User: The target is a FAS1-like dehydratase domain-containing protein from a Gammaproteobacteria bacterium.

Target sequence: MAESWVTEDMQDIVGAVMRESISHPVSVSDIRKWAIAVYYPETPPRNFWDEAFAARTKYRGIVAPEEFNPFAWSTQQPSLTDPKVSQTAFSERELGVRPPDFKAILLTEIRERYGPTRIRPGDVIRSTVRISEYFEREGRMGHMLYTTLANEWHNQAGEWVRTTESVFVRY

Starting binder: RERTYNVLALFRKNDDGGFDVDDFGLLSSDDDDDDSPSSRRRALAKVLMQLLSFFFNFFFFFFF

Here is the predicted structure of the unmutated complex.
């Protein structure tokens, strides 16, 4: 006897911005350290860490790898007036909606779409997160609630950098 | 352009009300045009670095 887990309140917040975050300015060192970690134990392509070499490429300077995450190891500072708000996980609670009870949560899929604008040293990235979709089905684990979070990144000039969709399953 | 990563990060509620990590890994990626072991390791490393911000927010999701 499986009833829908998606309440009217939950449907009402689909598409609403749940969280905004602003990155620290990206540094050449951030890009180099990311490239080292991703390419370990190989030397990363020089265009990610060698300024003179990168200046001669079509980008005319250092660019981050497409998969670079300026929010990795970053700390989102809590509000000085409500520190609990910044500690809230990405969930319906961020917009004052009660989430369903569940026994387990699975991240099953990450989809990324890349804009034409690359991340460069000095850029500041704005992230907005929203629930984009609910989908329910019955499976071997019982009732399963799929939730897609859409995270959009724009730089300080408002240019679209990346959209990341993460698919969670609660059951 | 677009990339898709099929991931497994499963957290299951335990008897004392917390969550255990049951499984974690990269199942497949559509940007793998080379099936060498080093290429697969690099794809996993890229996904793990992307997941750093998800882990941060994921922990908040589980505990709040």
């Amino acid at each position: 006897m499986a009833e829908s887990w998606v309440t009217e309140d939950m449907q009402d917040i689909v598409g609403a911005v749940m969280r905004e975050s602003i990155s620290h300015p990206v540094s050449v060192s951030d890009i180099r350290k990311w490239a080292i970690a991703v390419y370990y134990p190989e030397t990363p392509p020089r265009n990610f860490w060698d300024e003179a070499f990168a200046a001669r490429t079509k980008y005319r300077g250092i660019v981050a790898p497409e998969e670079f995450n300026p929010f990795a190891w970053s700390t989102q500072q809590p509000s000085l007036t409500d520190p609990k708000v910044s500690q809230t996980a990405f969930s319906e609670r961020e917009l004052g909606v009660r989430p369903p009870d569940f026994k387990a949560i699975l991240l099953t899929e990450i989809r990324e779409r890349y804009g034409p604008t690359r991340i460069r040293p000095g850029d500041v990235i704005r992230s907005t997160v929203r629930i984009s979709e609910y989908f329910e089905r019955e499976g071997r684990m019982g009732h399963m609630l799929y939730t897609t979070l859409a995270n959009e990144w724009h730089n300080q000039a408002g240019e679209w950098v990346r959209t990341t969709e993460s698919v969670f399953v609660r059951y | 352009r677009e990339r898709t990563y099929n991931v497994l990060a499963l957290f299951r509620k335990n008897d004392d009300g917390g969550f255990d990590v049951d499984d974690f890994g990269l199942l497949s990626s559509d940007d793998d045009d080379d099936d060498s072991p080093s290429s697969r390791r690099r794809a996993l490393a890229k996904v793990l670095m992307q997941l750093l911000s998800f882990f941060f927010n994921f922990f908040f999701f589980f505990f709040f």

Advisor: All the structures and outcomes here are computational predictions, untested by experiment.

User: What do A9L and K46I do to the starting binder?

Advisor: The mutant comes out ahead in the prediction and becomes the baseline. On the binder's first strand, Leu9 keeps its backbone hydrogen bond to target Leu107 and adds side-chain packing. On the first helix, Lys46 lay against target Glu67, while Ile46 also reaches Val38. Added nonpolar contact may help, but the pose shifts too, and neither edit is isolated.

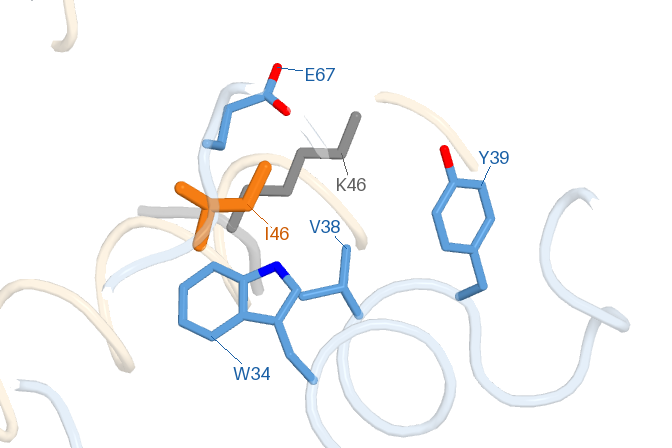
K46I beside target Trp34, Val38, Tyr39 and Glu67, with the old side chain gray, the new one orange and target residues blue. These views use one predicted model apiece and draw its polar contacts as dashes; a bond that most other predictions lack is treated as absent in the text.

User: How about R1K with V7P?

Advisor: Predicted affinity is lower. Binder Arg1 forms salt bridges with target Glu66 and Glu67, and lysine keeps only the first. Pro7 touches more of the target's strand but, lacking an amide hydrogen, loses Val7's backbone bond to Thr108. Either loss could matter.

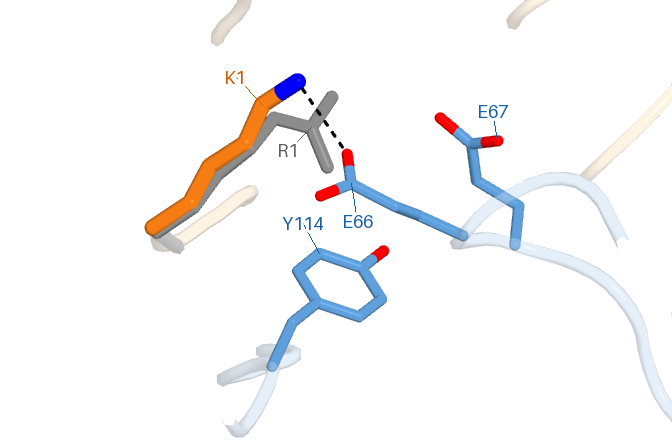
R1K with target Glu66, Glu67 and Tyr114.

User: And M49L with N57G?

Advisor: The prediction is about level, so the baseline stays. Leu49 rests on target Trp34 and Trp73 just as methionine did. Binder Asn57, in the second helix, only grazed the target, leaving glycine little to lose.

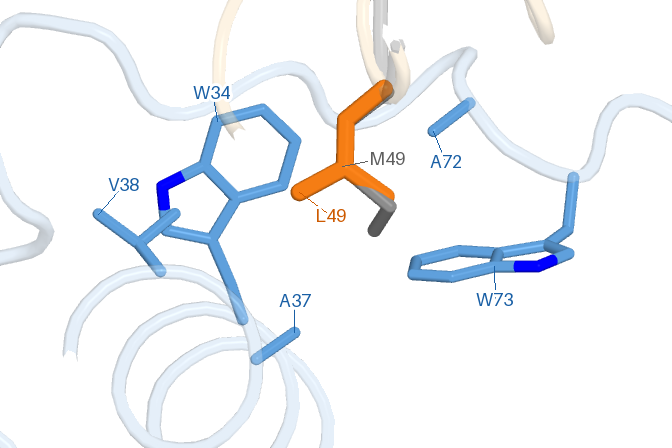
M49L among target Trp34, Ala37, Val38, Ala72 and Trp73.

User: What happens with F58I and F61S?

Advisor: The score hardly moves. Both phenylalanines sit in the binder's second helix and only brush the target. Ile58 finds no lasting contact, and Ser61 makes backbone bonds to target Ser86 and Phe90 without evident benefit.

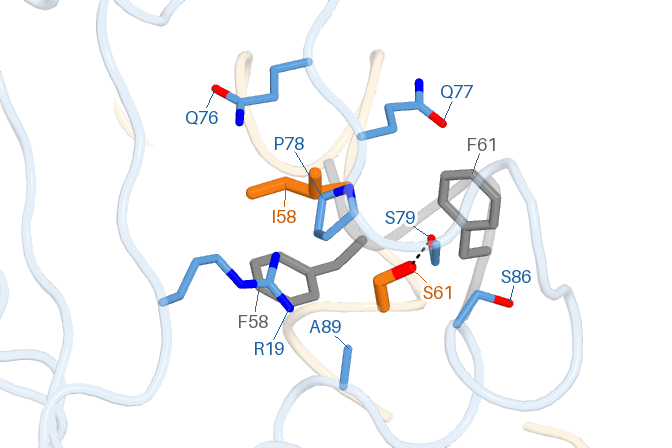
F61S and F58I near target Arg19, Ser79 and Ser86, with the old binder overlaid on the new pose.

User: What about F11L, M49Y and F56P together?

Advisor: This mutant is superior by the score, and all three edits carry forward. Binder Tyr49 trades target Trp73 for Ala37, Val38 and Ala72, keeps Trp34, and gains a backbone-mediated hydrogen bond with Asn69. Its ring may fill this nonpolar patch better than methionine or leucine. However, Leu11 also sheds packing on target Ile105 while keeping the backbone bond, position 56 moves from Leu80 to Gln77 and Ser79, and the pose shifts, so the credit cannot be assigned.

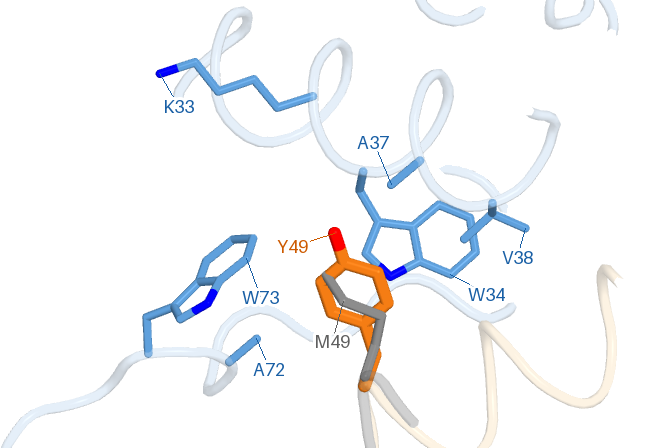
M49Y among target Trp34, Ala37, Val38, Ala72 and Trp73.

User: How do Q50K and L52R fare?

Advisor: Predicted affinity is essentially unchanged. On the binder's helix, Gln50 hydrogen-bonds to target Asn69 and Glu112. Lysine instead touches Ile110 and forms a salt bridge with Glu112, perhaps offset by repulsion from nearby Arg162. Arg52 keeps leucine's contact with target Ala72 and bonds to its backbone, but leaves Trp73.

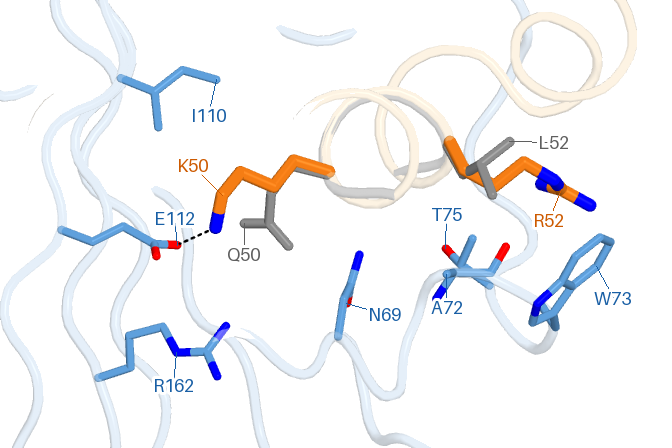
Q50K and L52R with target Asn69, Ala72, Trp73, Glu112 and Arg162.

User: What do T4E and I46Y give?

Advisor: The mutant falls far behind in the prediction. Binder Glu4 puts a negative charge beside target Glu109, where threonine was neutral. Tyr46 hydrogen-bonds to target Glu112 but abandons isoleucine's contacts with Trp34 and Val38. Repulsion and lost packing are both plausible causes.

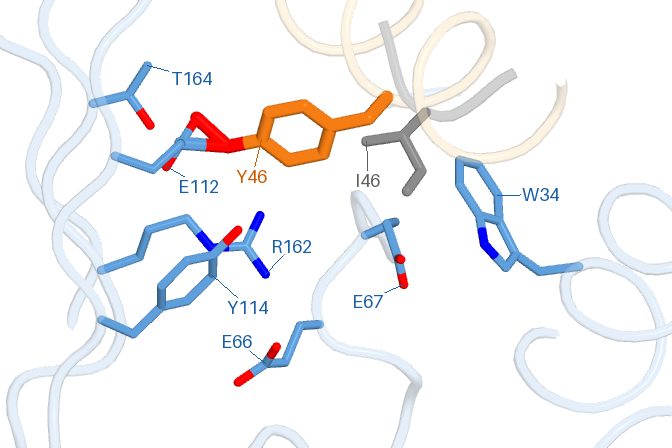
I46Y near target Trp34, Glu67 and Glu112.

User: And R1H with N57S?

Advisor: It is inferior by the score. Histidine, mostly uncharged, replaces Arg1's two salt bridges with a hydrogen bond to target Glu66. Binder Ser57 scarcely meets the target, so position 1 is the likelier cause, consistent with the earlier lysine mutant.

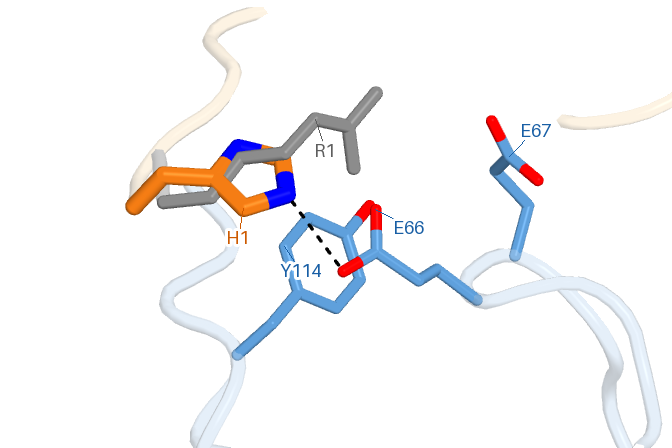
R1H with target Glu66, Glu67 and Tyr114.

User: What about N6F and L8S?

Advisor: They leave the prediction much the same. Along the binder's strand, Phe6 settles against target Glu109, which asparagine only skimmed, while Ser8 gives up most of leucine's contact with Leu106. The effects may be small or may cancel.

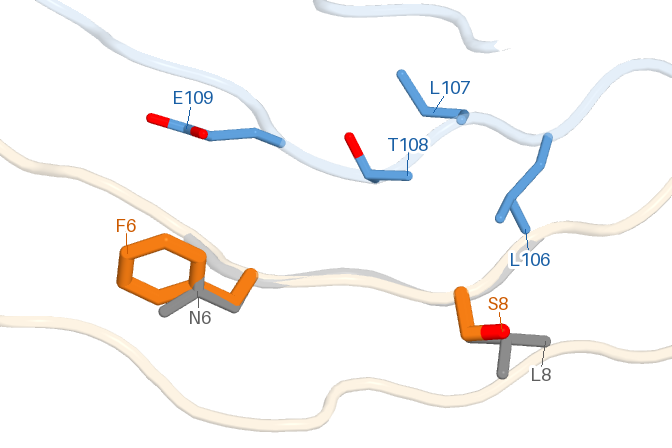
N6F and L8S along target Leu106, Leu107, Thr108 and Glu109.

User: How does a mutant with S38E, Q50K and F54M compare?

Advisor: It ties, roughly, with the baseline. Binder Glu38 approaches the like-charged target Glu42, which serine hardly reached. Lys50 again sits between target Glu112 and Arg162, and Met54 keeps phenylalanine's contact with Phe168 but loses Phe90.

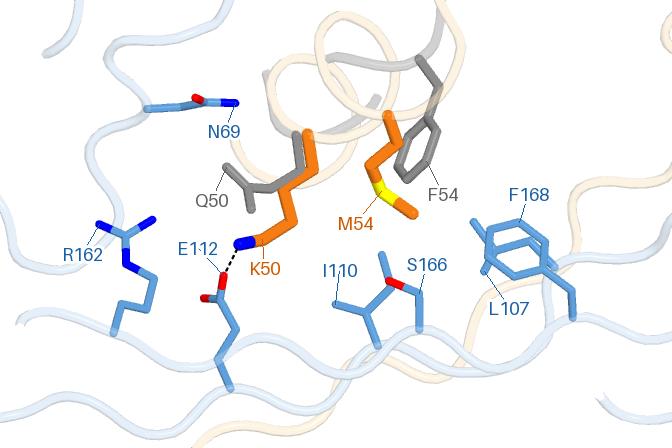
Q50K and F54M with target Asn69, Glu112, Arg162 and Phe168.

User: And R3K with Q50K?

Advisor: Predicted affinity holds steady. Binder Lys3 preserves arginine's salt bridge to target Glu67 and backbone bond to Glu112. Lys50 repeats its swap of hydrogen bonds for a salt bridge, with no net gain in any of these combinations.

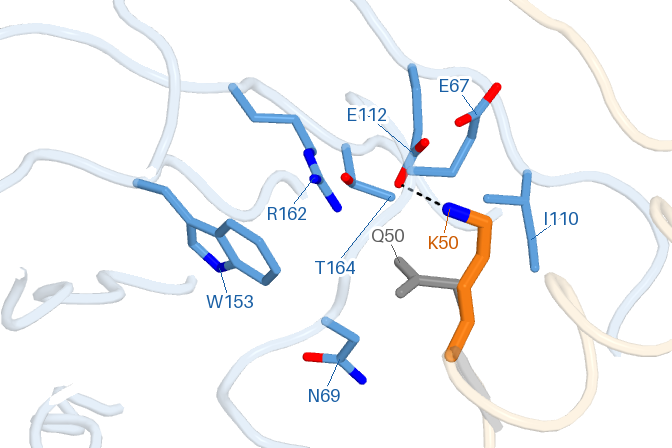
Q50K near target Asn69, Ile110, Glu112 and Arg162.

User: What comes of L9A with F55W?

Advisor: Predicted affinity is higher, making this the baseline. Position 9 returns to alanine and retains both contacts with target Leu107. In the loop after the binder's first helix, Phe55 touched target Leu80, whereas Trp55 lies against Ala89, Ile105, Leu107 and Phe168. The larger ring covering this hydrophobic patch probably explains the gain, though it is not tested alone.

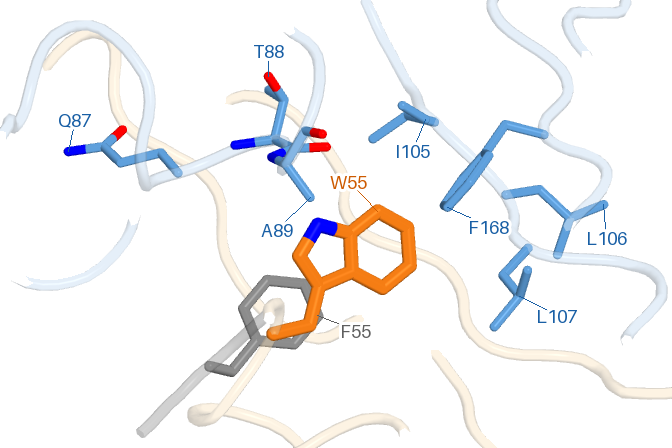
F55W among target Ala89, Ile105, Leu107 and Phe168.

User: What about W55F with N57S?

Advisor: This one is far inferior by the score. Binder Phe55 keeps target Ile105 and Phe168 and picks up Phe90, but loses Ala89 and Leu107. Position 57 has no stable contact before or after, which points to tryptophan's importance, although binder Arg1 and Arg42 also each lose a salt bridge.

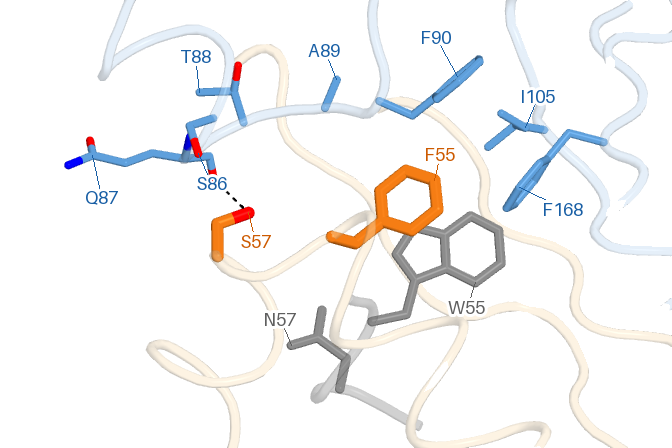
W55F and N57S, with target Ala89, Phe90, Ile105 and Phe168.

User: How do F19Y and R42I do?

Advisor: Predicted affinity is much lower. Phe19, on the binder's second strand, contacts target Gln87 and Phe102, while tyrosine only brushes Phe102. Ile42 drops arginine's contact with target Tyr39 and salt bridge to Glu42, moving to Trp34, Val38 and Glu67. Binder Ala45 and Ile46 lose packing as well, so the damage may extend along the helix.

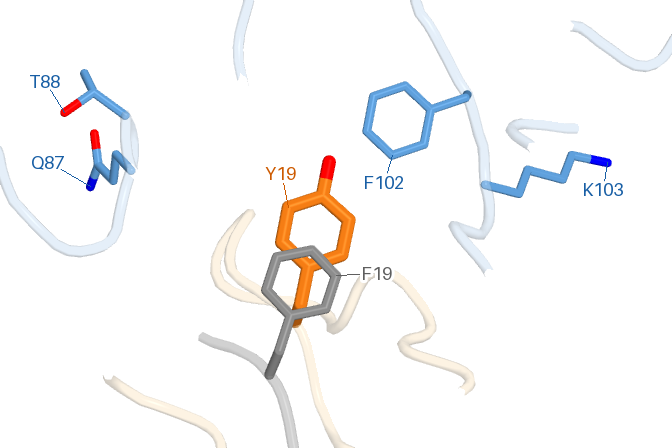
F19Y near target Gln87 and Phe102.

User: And V7S with R42K?

Advisor: The mutant comes out well behind in the prediction. Binder Ser7 keeps the backbone bond to target Thr108 but loses valine's packing on Ile110. Lys42 bridges to target Glu67 instead of Glu42 and reaches Trp34, and binder Ala45 and Ile46 again lose packing. Both replacements for Arg42 may unseat the helix, though neither is isolated.

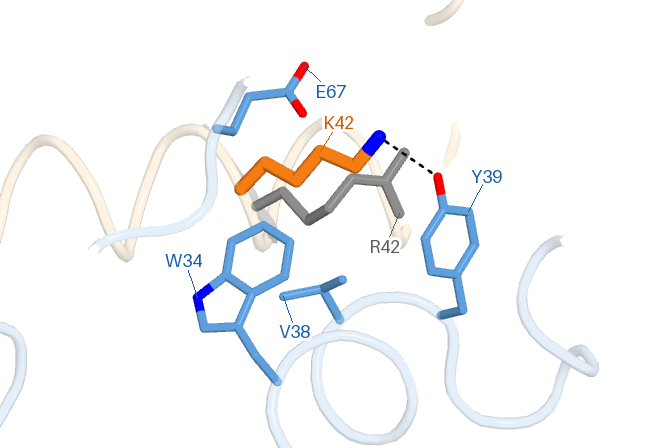
R42K with target Trp34, Val38, Tyr39 and Glu67, the old binder overlaid on the new pose.

User: What do E2V and R3Q do?

Advisor: There is no real change by the score. Binder Val2 loosens glutamate's contact with target Arg113. Gln3 loses the Glu67 salt bridge and Tyr114 contact but keeps its backbone bond to Glu112. As with lysine here, the backbone pairing appears to be enough.

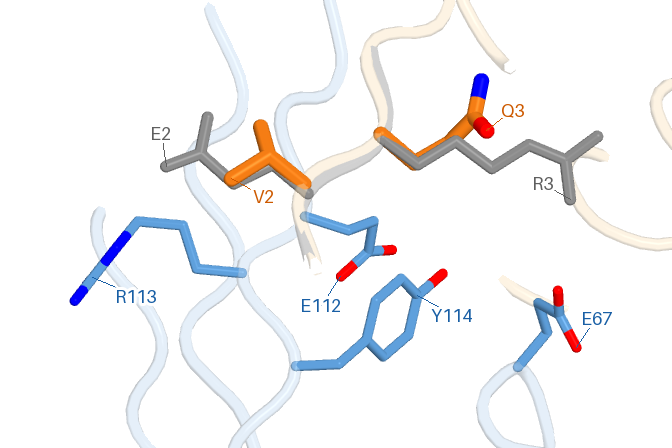
R3Q and E2V with target Glu67, Glu112, Arg113 and Tyr114.

User: Which design is best overall?

Advisor: The baseline reached with L9A and F55W, which is far superior to the start by the score and has a confidently predicted interface. Its net edits are F11L, K46I, M49Y, F55W and F56P.

Its sequence: RERTYNVLALLRKNDDGGFDVDDFGLLSSDDDDDDSPSSRRRALAIVLYQLLSFWPNFFFFFFF

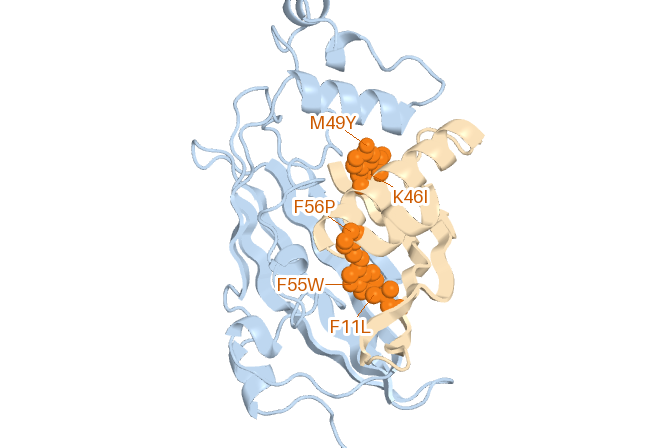
The final complex, with the target pale blue, the binder pale orange and side chains that differ from the start as orange spheres.

User: What does this target want from a binder?

Advisor: The predictions favor a strand whose odd-numbered positions from 1 to 13 pair through the backbone with the target's stretch from Tyr114 to Lys103. Arginine suits binder position 1, beside target Glu66 and Glu67, and valine suits position 7, against Ile110.

They also favor hydrophobic coverage: binder Ile46 and Tyr49 on target Trp34 and Val38, Phe19 on Phe102, and especially Trp55 on Ala89, Ile105, Leu107 and Phe168. Binder Arg42 appears to steady the helix beside target Tyr39 and Glu42. Binder positions 2, 3, 6, 8, 50, 52, 58 and 61 seem more tolerant.

Since the edits come in combinations, the warnings are inferences: avoid proline or serine at binder position 7, a negative charge at 4, tyrosine at 19 or 46, a smaller ring at 55, and replacing Arg1 or Arg42, even with lysine.